# Side-chain replacements in a minibinder against a Fibrobacter NUDIX domain-containing protein

Target, a NUDIX domain-containing protein from Fibrobacter: MKKGEQMHVACGIAVSGENILICKRVQGGPYAGRWEFPTAVLDAGETLEESLERSFFERLSLNLEEFGRLGAFDSVCARGVRVHAFRVKCPDFSTVLSGYDDAKWVHIKKLERFPLIPDAVTLVNVLQKNIVFFPQ

Starting binder: SAEYARRAAARIRRWAQKPGLSPEEMEALKEIDDEELDALFAEVKREASGSEDDLHRLFKERLLELHARQ

Folding the sequences together gives this model.
């Protein structure tokens, strides 16, 4: 009997103080022009963290250090996809984009002003209710 | 952590070689340590005009400048 295979995707929520990185999806694809937290499809032979490191570097020229697991949920955006969310830290915040139309570091309280993809909306609601991201 | 720093430097070294390097550029890349490399990459990103080609061009220029001072 063939088991249903679920795709696993890492999602990185890069935090600098109270600012969070969001990225604008390219034209011509699903959710074009909408904003997301960067993702990485789990690749063979990589951990979720390694896949996310690869995606952030390749698409944004950002290196990651610290990882904090935030949880997992089934994607609203894509059937059969499990999203594993991580809080990440970037030692350098400057981006050079490949595969996104834009990237912005946005204050956590202003994220809802952006046209986010549904999975990102889910995460924003969680983030805005969790004061651990806002020390002091 | 030190482990994340080593992986980051390895990614930068692979990235730097993608457009092909002159022998002098390759020598400079081999001699720079991981900490200096990370700092150089971050500095170049802040100065670049936002294209991948510009980032590669500026990186090679600054790598050679740093190498020449040694």
């Amino acid at each position: 009997m063939k088991k249903g295979e679920q795709m696993h995707v890492a999602c990185g929520i890069a935090v600098s103080g109270e600012n969070i990185l969001i990225c604008k999806r390219v034209q011509g694809g699903p959710y074009a022009g909408r904003w997301e937290f960067p993702t990485a499809v789990l690749d063979a032979g990589e951990t979720l963290e390694e896949s996310l490191e690869r995606s952030f570097f390749e698409r944004l020229s950002l290196n990651l250090e610290e990882f904090g697991r935030l949880g997992a949920f089934d994607s609203v955006c894509a059937r059969g996809v499990r999203v594993h969310a991580f809080r990440v830290k970037c030692p350098d915040f400057s981006t050079v984009l490949s595969g996104y139309d834009d990237a912005k570091w946005v204050h956590i309280k202003k994220l809802e002003r952006f046209p986010l993809i549904p999975d990102a909306v889910t995460l924003v609601n969680v983030l805005q209710k969790n004061i651990v991201f806002f020390p002091q | 952590s030190a482990e994340y720093a080593r992986r980051a430097a390895a990614r930068i070294r692979r990235w730097a070689q993608k457009p092909g390097l002159s022998p002098e550029e390759m020598e400079a890349l081999k001699e720079i340590d991981d900490e200096e490399l990370d700092a150089l990459f971050a500095e170049v990103k802040r100065e670049a005009s936002g294209s991948e080609d510009d980032l590669h061009r500026l990186f090679k220029e600054r790598l050679l400048e740093l190498h020449a001072r040694q």

All structures and outcomes described here were inferred from computational predictions, and none was measured.

## Design 1: F41M

Due to F41M, the predicted interaction was severely undermined. In the starting binder, Phe41 of helix 3 lay against target Phe57 and Ser61. The variant could not be placed reliably, suggesting that flexible methionine was a poor substitute for a rigid ring beside Phe57. The starting binder remained the running best.

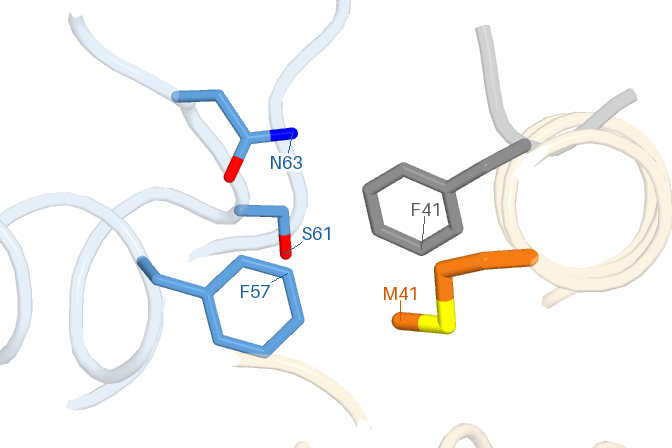
F41M near target Phe57, Ser61 and Asn63, with the old side chain in gray, the new one in orange and target residues in blue. These views use one predicted model apiece and draw its polar contacts as dashes; only those that persist from model to model count as bonds in the text.

## Design 2: Y4P, R7L, F41A and L55F

With Y4P, R7L, F41A and L55F, the binder was expected to bind less tightly. In helix 1, Tyr4 had rested on target Glu65 and Phe67, and Arg7 had formed a salt bridge with target Glu53. Binder Phe41 had met target Phe57 and Ser61, and Leu55 of helix 4 had met target Val96. The replacements removed two rings and a charge, and no dependable binding mode emerged. None could be blamed individually, and all were discarded.

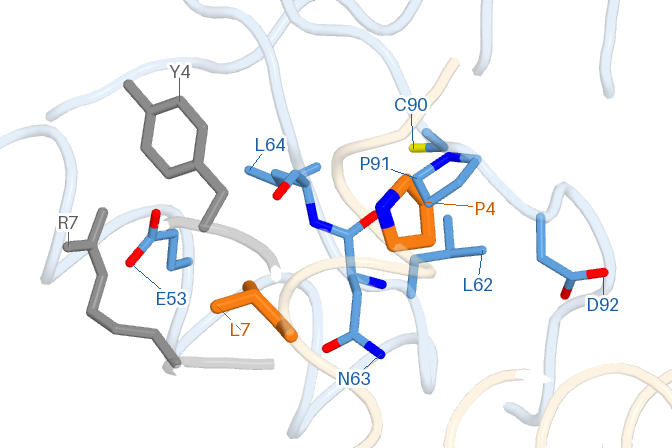
Y4P and R7L overlaid on the earlier design's pose, with target Glu53, Asn63, Leu64 and Pro91 among the residues drawn.

## Design 3: A42L

The A42L variant's predicted affinity for the target increased. Position 42 of helix 3 touched target Asp92 both before and after, but the larger leucine probably covered more of that loop. Binder Tyr4 also settled against target Asn63, Leu64, Glu65 and Pro91, while binder Phe41 kept only target Phe57. This design became the running best.

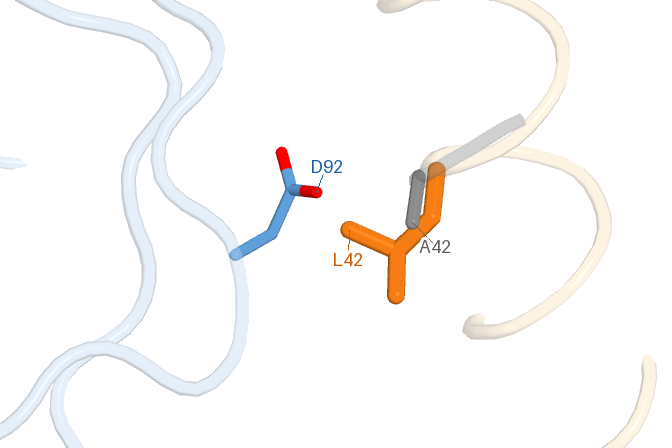
A42L beside target Asp92.

## Design 4: Y4H, R7Q, R11H and F41M

In a word, the prediction for Y4H, R7Q, R11H and F41M was worse, and by a wide margin. Binder Arg7 and Arg11 had both paired with target Glu53, and Arg11 had also lain along target Arg54 and Phe57. Glutamine and largely neutral histidine were unlikely to preserve those salt bridges. The packing of binder Tyr4 and Phe41 was altered too, and the model found no convincing complex. F41M had been damaging alone, so the others' contributions were unclear. The set was dropped.

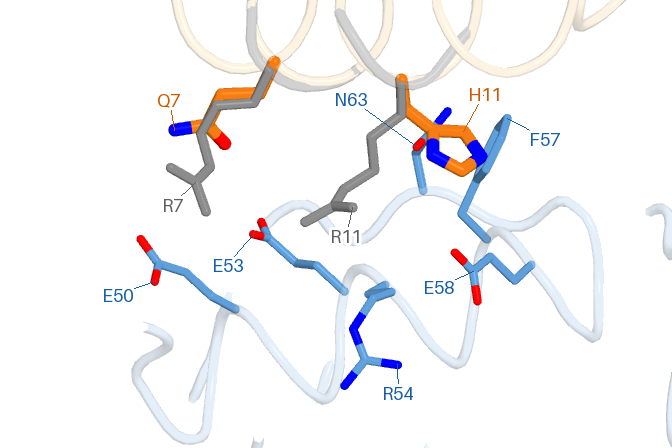
R11H and R7Q overlaid on the earlier design's pose, near target Glu50, Glu53, Arg54 and Phe57.

## Design 5: E52R

The E52R variant's modelled affinity was seemingly lower than that of the running best. Glu52 of helix 4 had grazed target Val96, whereas arginine made no lasting contact. Far from the replacement, binder Tyr4 slid from target Asn63, Leu64 and Pro91 toward Glu66 and Phe67. The long side chain may have fitted poorly and shifted the binder, and it was not retained.

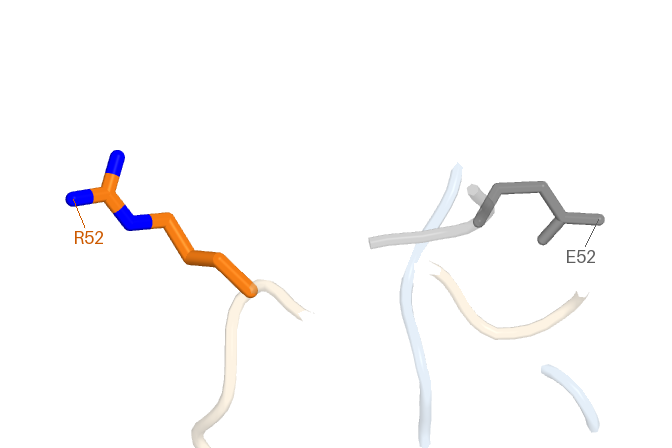
E52R with the old binder overlaid on the new pose and no target residue near enough to draw.

## Design 6: G50D

Due to G50D, the computed interaction was greatly weakened. Binder Gly50, in the loop before helix 4, had brushed target Val96 and Leu97. Aspartate brushed Thr95 and Val96 instead, and binder Tyr4 lost target Asn63 and Pro91. The loop may have needed glycine's backbone freedom, or a charge may have been unwelcome beside these uncharged residues. Gly50 was kept.

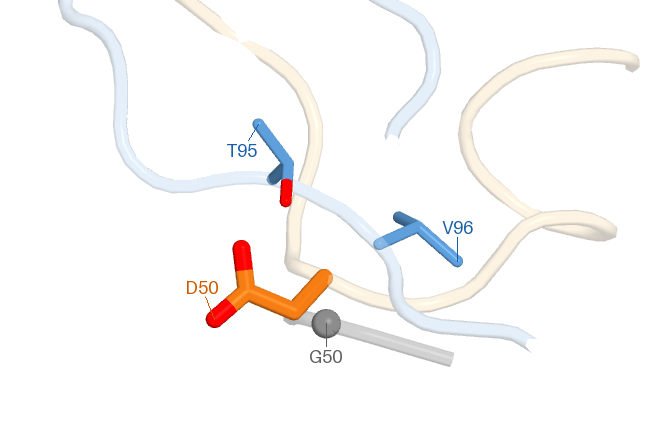
G50D beside target Thr95 and Val96.

## Design 7: R7E

With R7E, the binder was expected to bind far less tightly. The replacement put a negative charge where binder Arg7 had paired with target Glu53, and the variant's position on the target became uncertain. Attraction had presumably turned into repulsion from an acidic helix that also carried Glu50. Arg7 stayed.

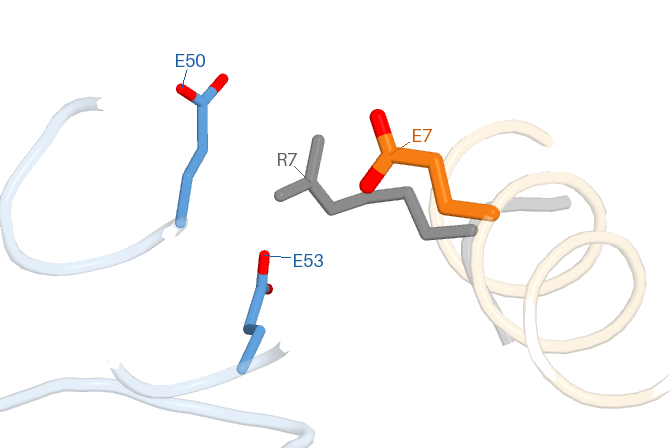
R7E near target Glu50 and Glu53.

## Design 8: E52Q

The E52Q variant's predicted affinity increased. Where binder Glu52 had only skimmed target Val96, glutamine packed against it and formed a hydrogen bond with target Ser61. A neutral amide of the same length can donate hydrogen bonds, and it probably tolerated burial beside valine better than glutamate or arginine did. This design, carrying A42L and E52Q, became the running best.

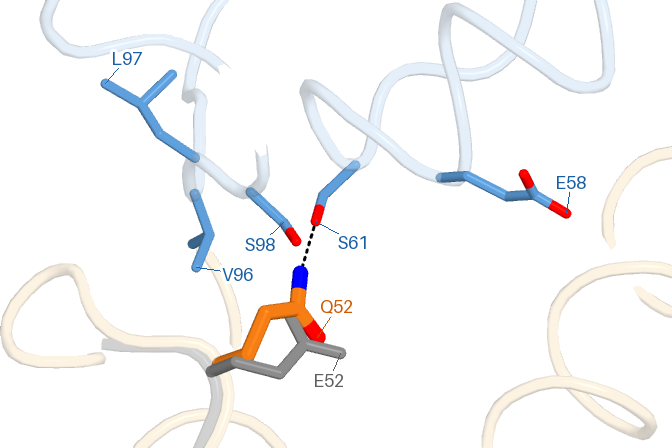
E52Q with target Glu58, Ser61, Val96, Leu97 and Ser98.

## Design 9: P19G

Summed up in a word, P19G was predicted to be neutral. Neither proline nor glycine at this helix 1 position made steady contact with the target, consistent with the negligible effect. The running best was unchanged.

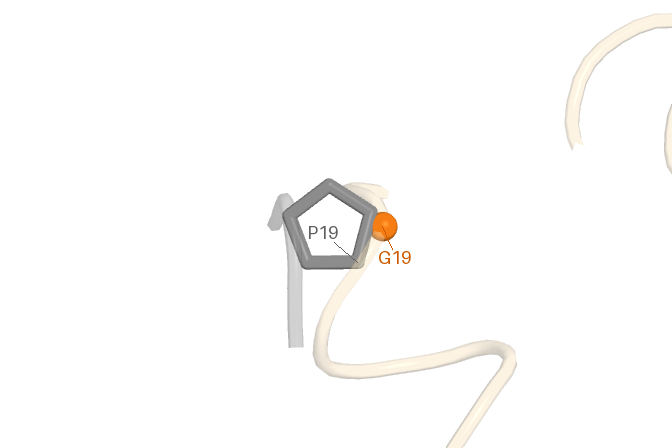
P19G, with no target residue near enough to draw.

## Design 10: R69Q

Compared with the running best, the R69Q variant appeared to have lower predicted affinity. Position 69, near the end of helix 4, had no persistent target contact with either side chain. A hydrogen bond from binder Arg7 to the backbone of target Leu64, present in the running best, disappeared, but the contacts did not reveal why. Arg69 was retained.

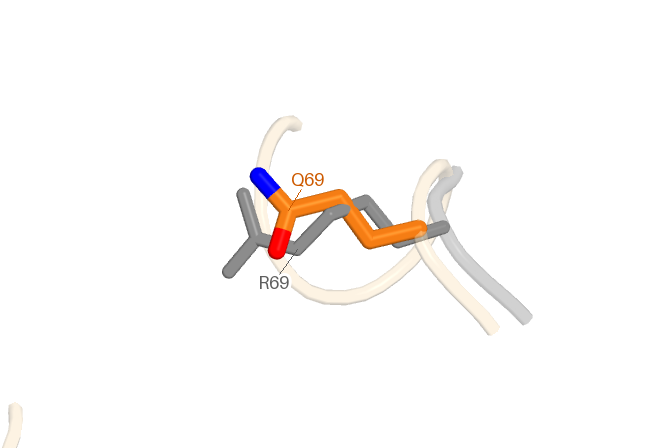
R69Q, with no target residue within drawing range.

## Design 11: Y4W

Due to Y4W, the modelled interaction was undermined. Binder Tyr4 had spanned target Asn63, Leu64, Glu65 and Pro91, but tryptophan reached only Glu65. Binder Arg7 also lost its hydrogen bond to the target Leu64 backbone. The bulkier indole apparently could not sit where tyrosine had, and it was not carried forward.

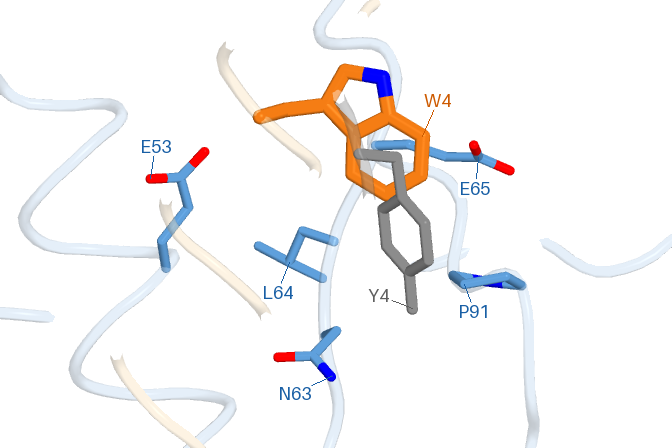
Y4W with target Glu53, Asn63, Leu64, Glu65 and Pro91.

## Design 12: P19G, V44A, D54E and H56F

With P19G, V44A, D54E and H56F, the binder was expected to bind more tightly. These positions, in helices 1, 3 and 4, made no steady target contact before or after, so the interface did not explain the gain. An effect on the binder's own fold was possible. P19G had been neutral alone, and the others were not tested separately. All four entered the new running best.

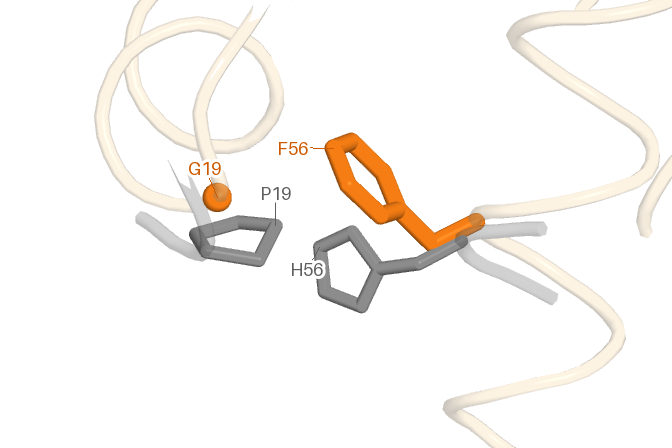
P19G and H56F, with no target residue close enough to show.

## Design 13: R46V

The R46V variant's computed affinity decreased. Arg46 of helix 3 had formed a salt bridge with target Asp92, whereas the short, uncharged valine made only glancing contact with target Ser94. Loss of the charge pair was the likely cause, and Arg46 was kept.

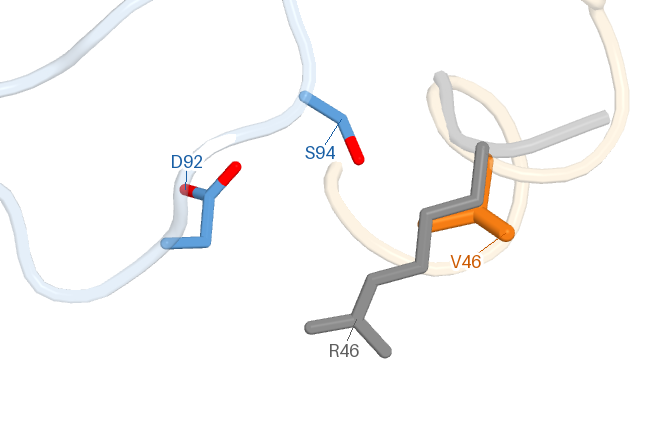
R46V near target Asp92 and Ser94.

## Design 14: K45R

The one-word prediction for K45R was worse, markedly so. Lys45 of helix 3 had packed against target Ser61 and Ser94, hydrogen-bonded to both backbones and paired with target Asp92. Arginine kept all of this and added a hydrogen bond to Ser94, but binder Leu42 lost contact with Asp92. The broader guanidinium group may have crowded a site suited to lysine, although the contacts hardly accounted for so large a drop. Lys45 was retained.

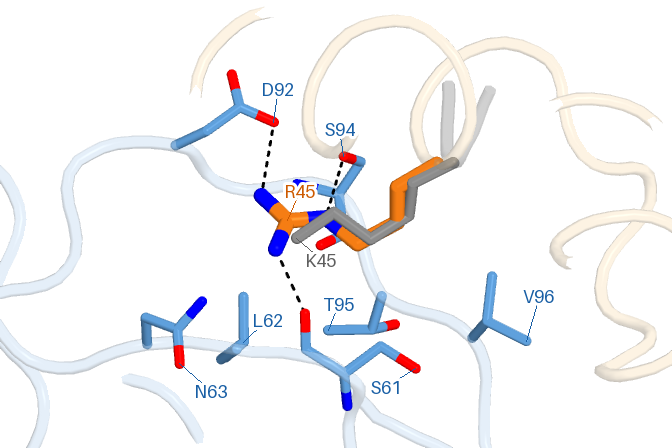
K45R among target residues including Ser61, Asn63, Asp92 and Ser94.

## Design 15: R11Y, I12P, L42R and Q52M

The predicted affinity of the variant with R11Y, I12P, L42R and Q52M was seemingly far below that of the running best. Tyrosine could not reproduce the salt bridge from binder Arg11 to target Glu53, and proline risked breaking helix 1 where Ile12 had met target Phe57. Binder Leu42 had packed against target Asp92, and Gln52 had made a hydrogen bond to target Ser61 that methionine was unlikely to sustain. No trustworthy pose resulted, the causes could not be separated, and none of the four was kept.

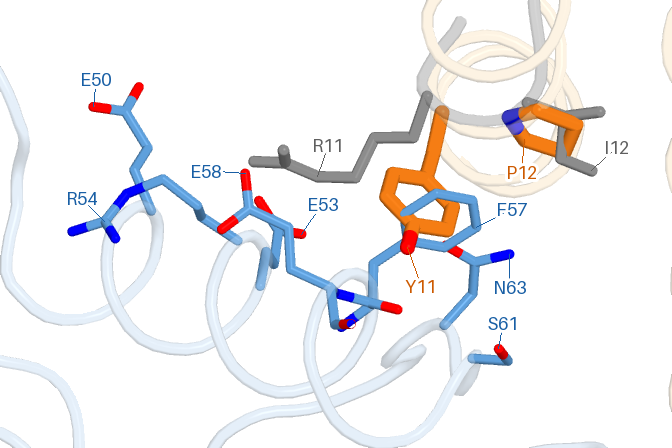
R11Y and I12P overlaid on the earlier design's pose, near target Glu53, Arg54, Phe57 and Ser61.

## Design 16: Y4E

Due to Y4E, the predicted interaction was strongly undermined. Of the four target residues that binder Tyr4 had touched, glutamate kept only Glu65, bringing like charges together. Binder Arg7 lost its bond to the target Leu64 backbone, and binder Arg11 lost contact with target Arg54. Repulsion probably compounded the loss of packing also seen with tryptophan. Tyr4 stayed.

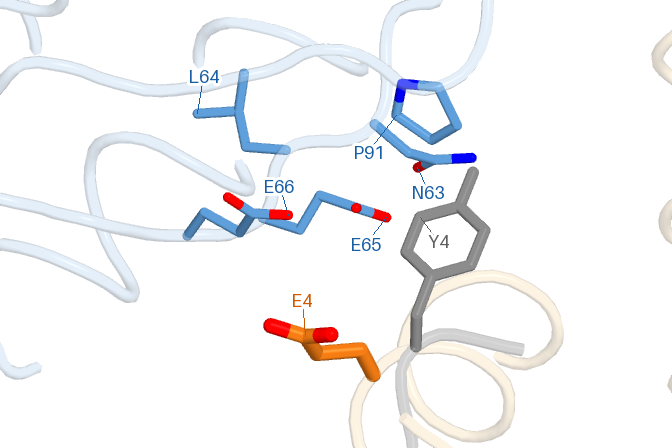
Y4E with target Asn63, Leu64, Glu65, Glu66 and Pro91.

## The best design and the target's preferences

Design 12 was the best overall, carrying P19G, A42L, V44A, E52Q, D54E and H56F. It was predicted to bind far better than the starting binder, with a confidently modelled interface.

Final binder: SAEYARRAAARIRRWAQKGGLSPEEMEALKEIDDEELDALFLEAKREASGSQDELFRLFKERLLELHARQ

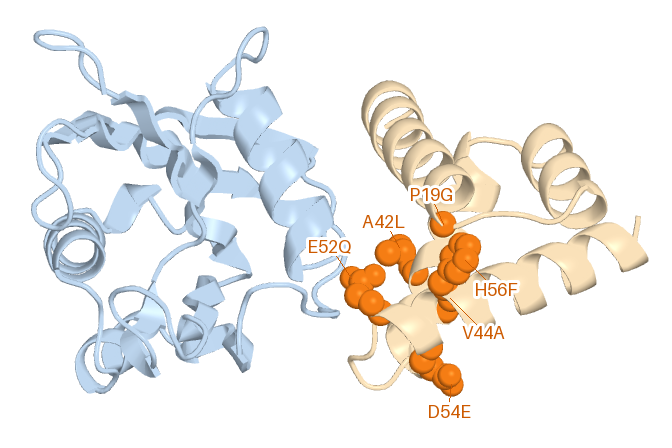
The final complex, with the target in pale blue, the binder in pale orange and side chains that differ from the start as orange spheres.

The predictions favored a hydrophobic cluster around target Phe57, flanked by positive charges facing target Glu53 and Asp92. Binder Ile12, Trp15 and Phe41 formed the cluster, with phenylalanine preferred over methionine at position 41. Binder Arg7 and Arg11 paired with Glu53, while Lys45 and Arg46 paired with Asp92, and Leu42 packed against it.

At one edge, the predictions favored tyrosine at binder position 4, lying across target Asn63 to Glu65 and Pro91, with binder Ala8 also on Asn63. At the other, they favored a neutral amide at binder position 52 to engage target Ser61 and Val96, with binder Leu55 also on Val96.

They disfavored acidic side chains at binder positions 4, 7 and 50, either charge at 52, and removal of the arginine at 46 or the more remote one at 69. They also disfavored enlarging a well-fitted residue, even within its chemical class, as with tryptophan at 4 or arginine at 45.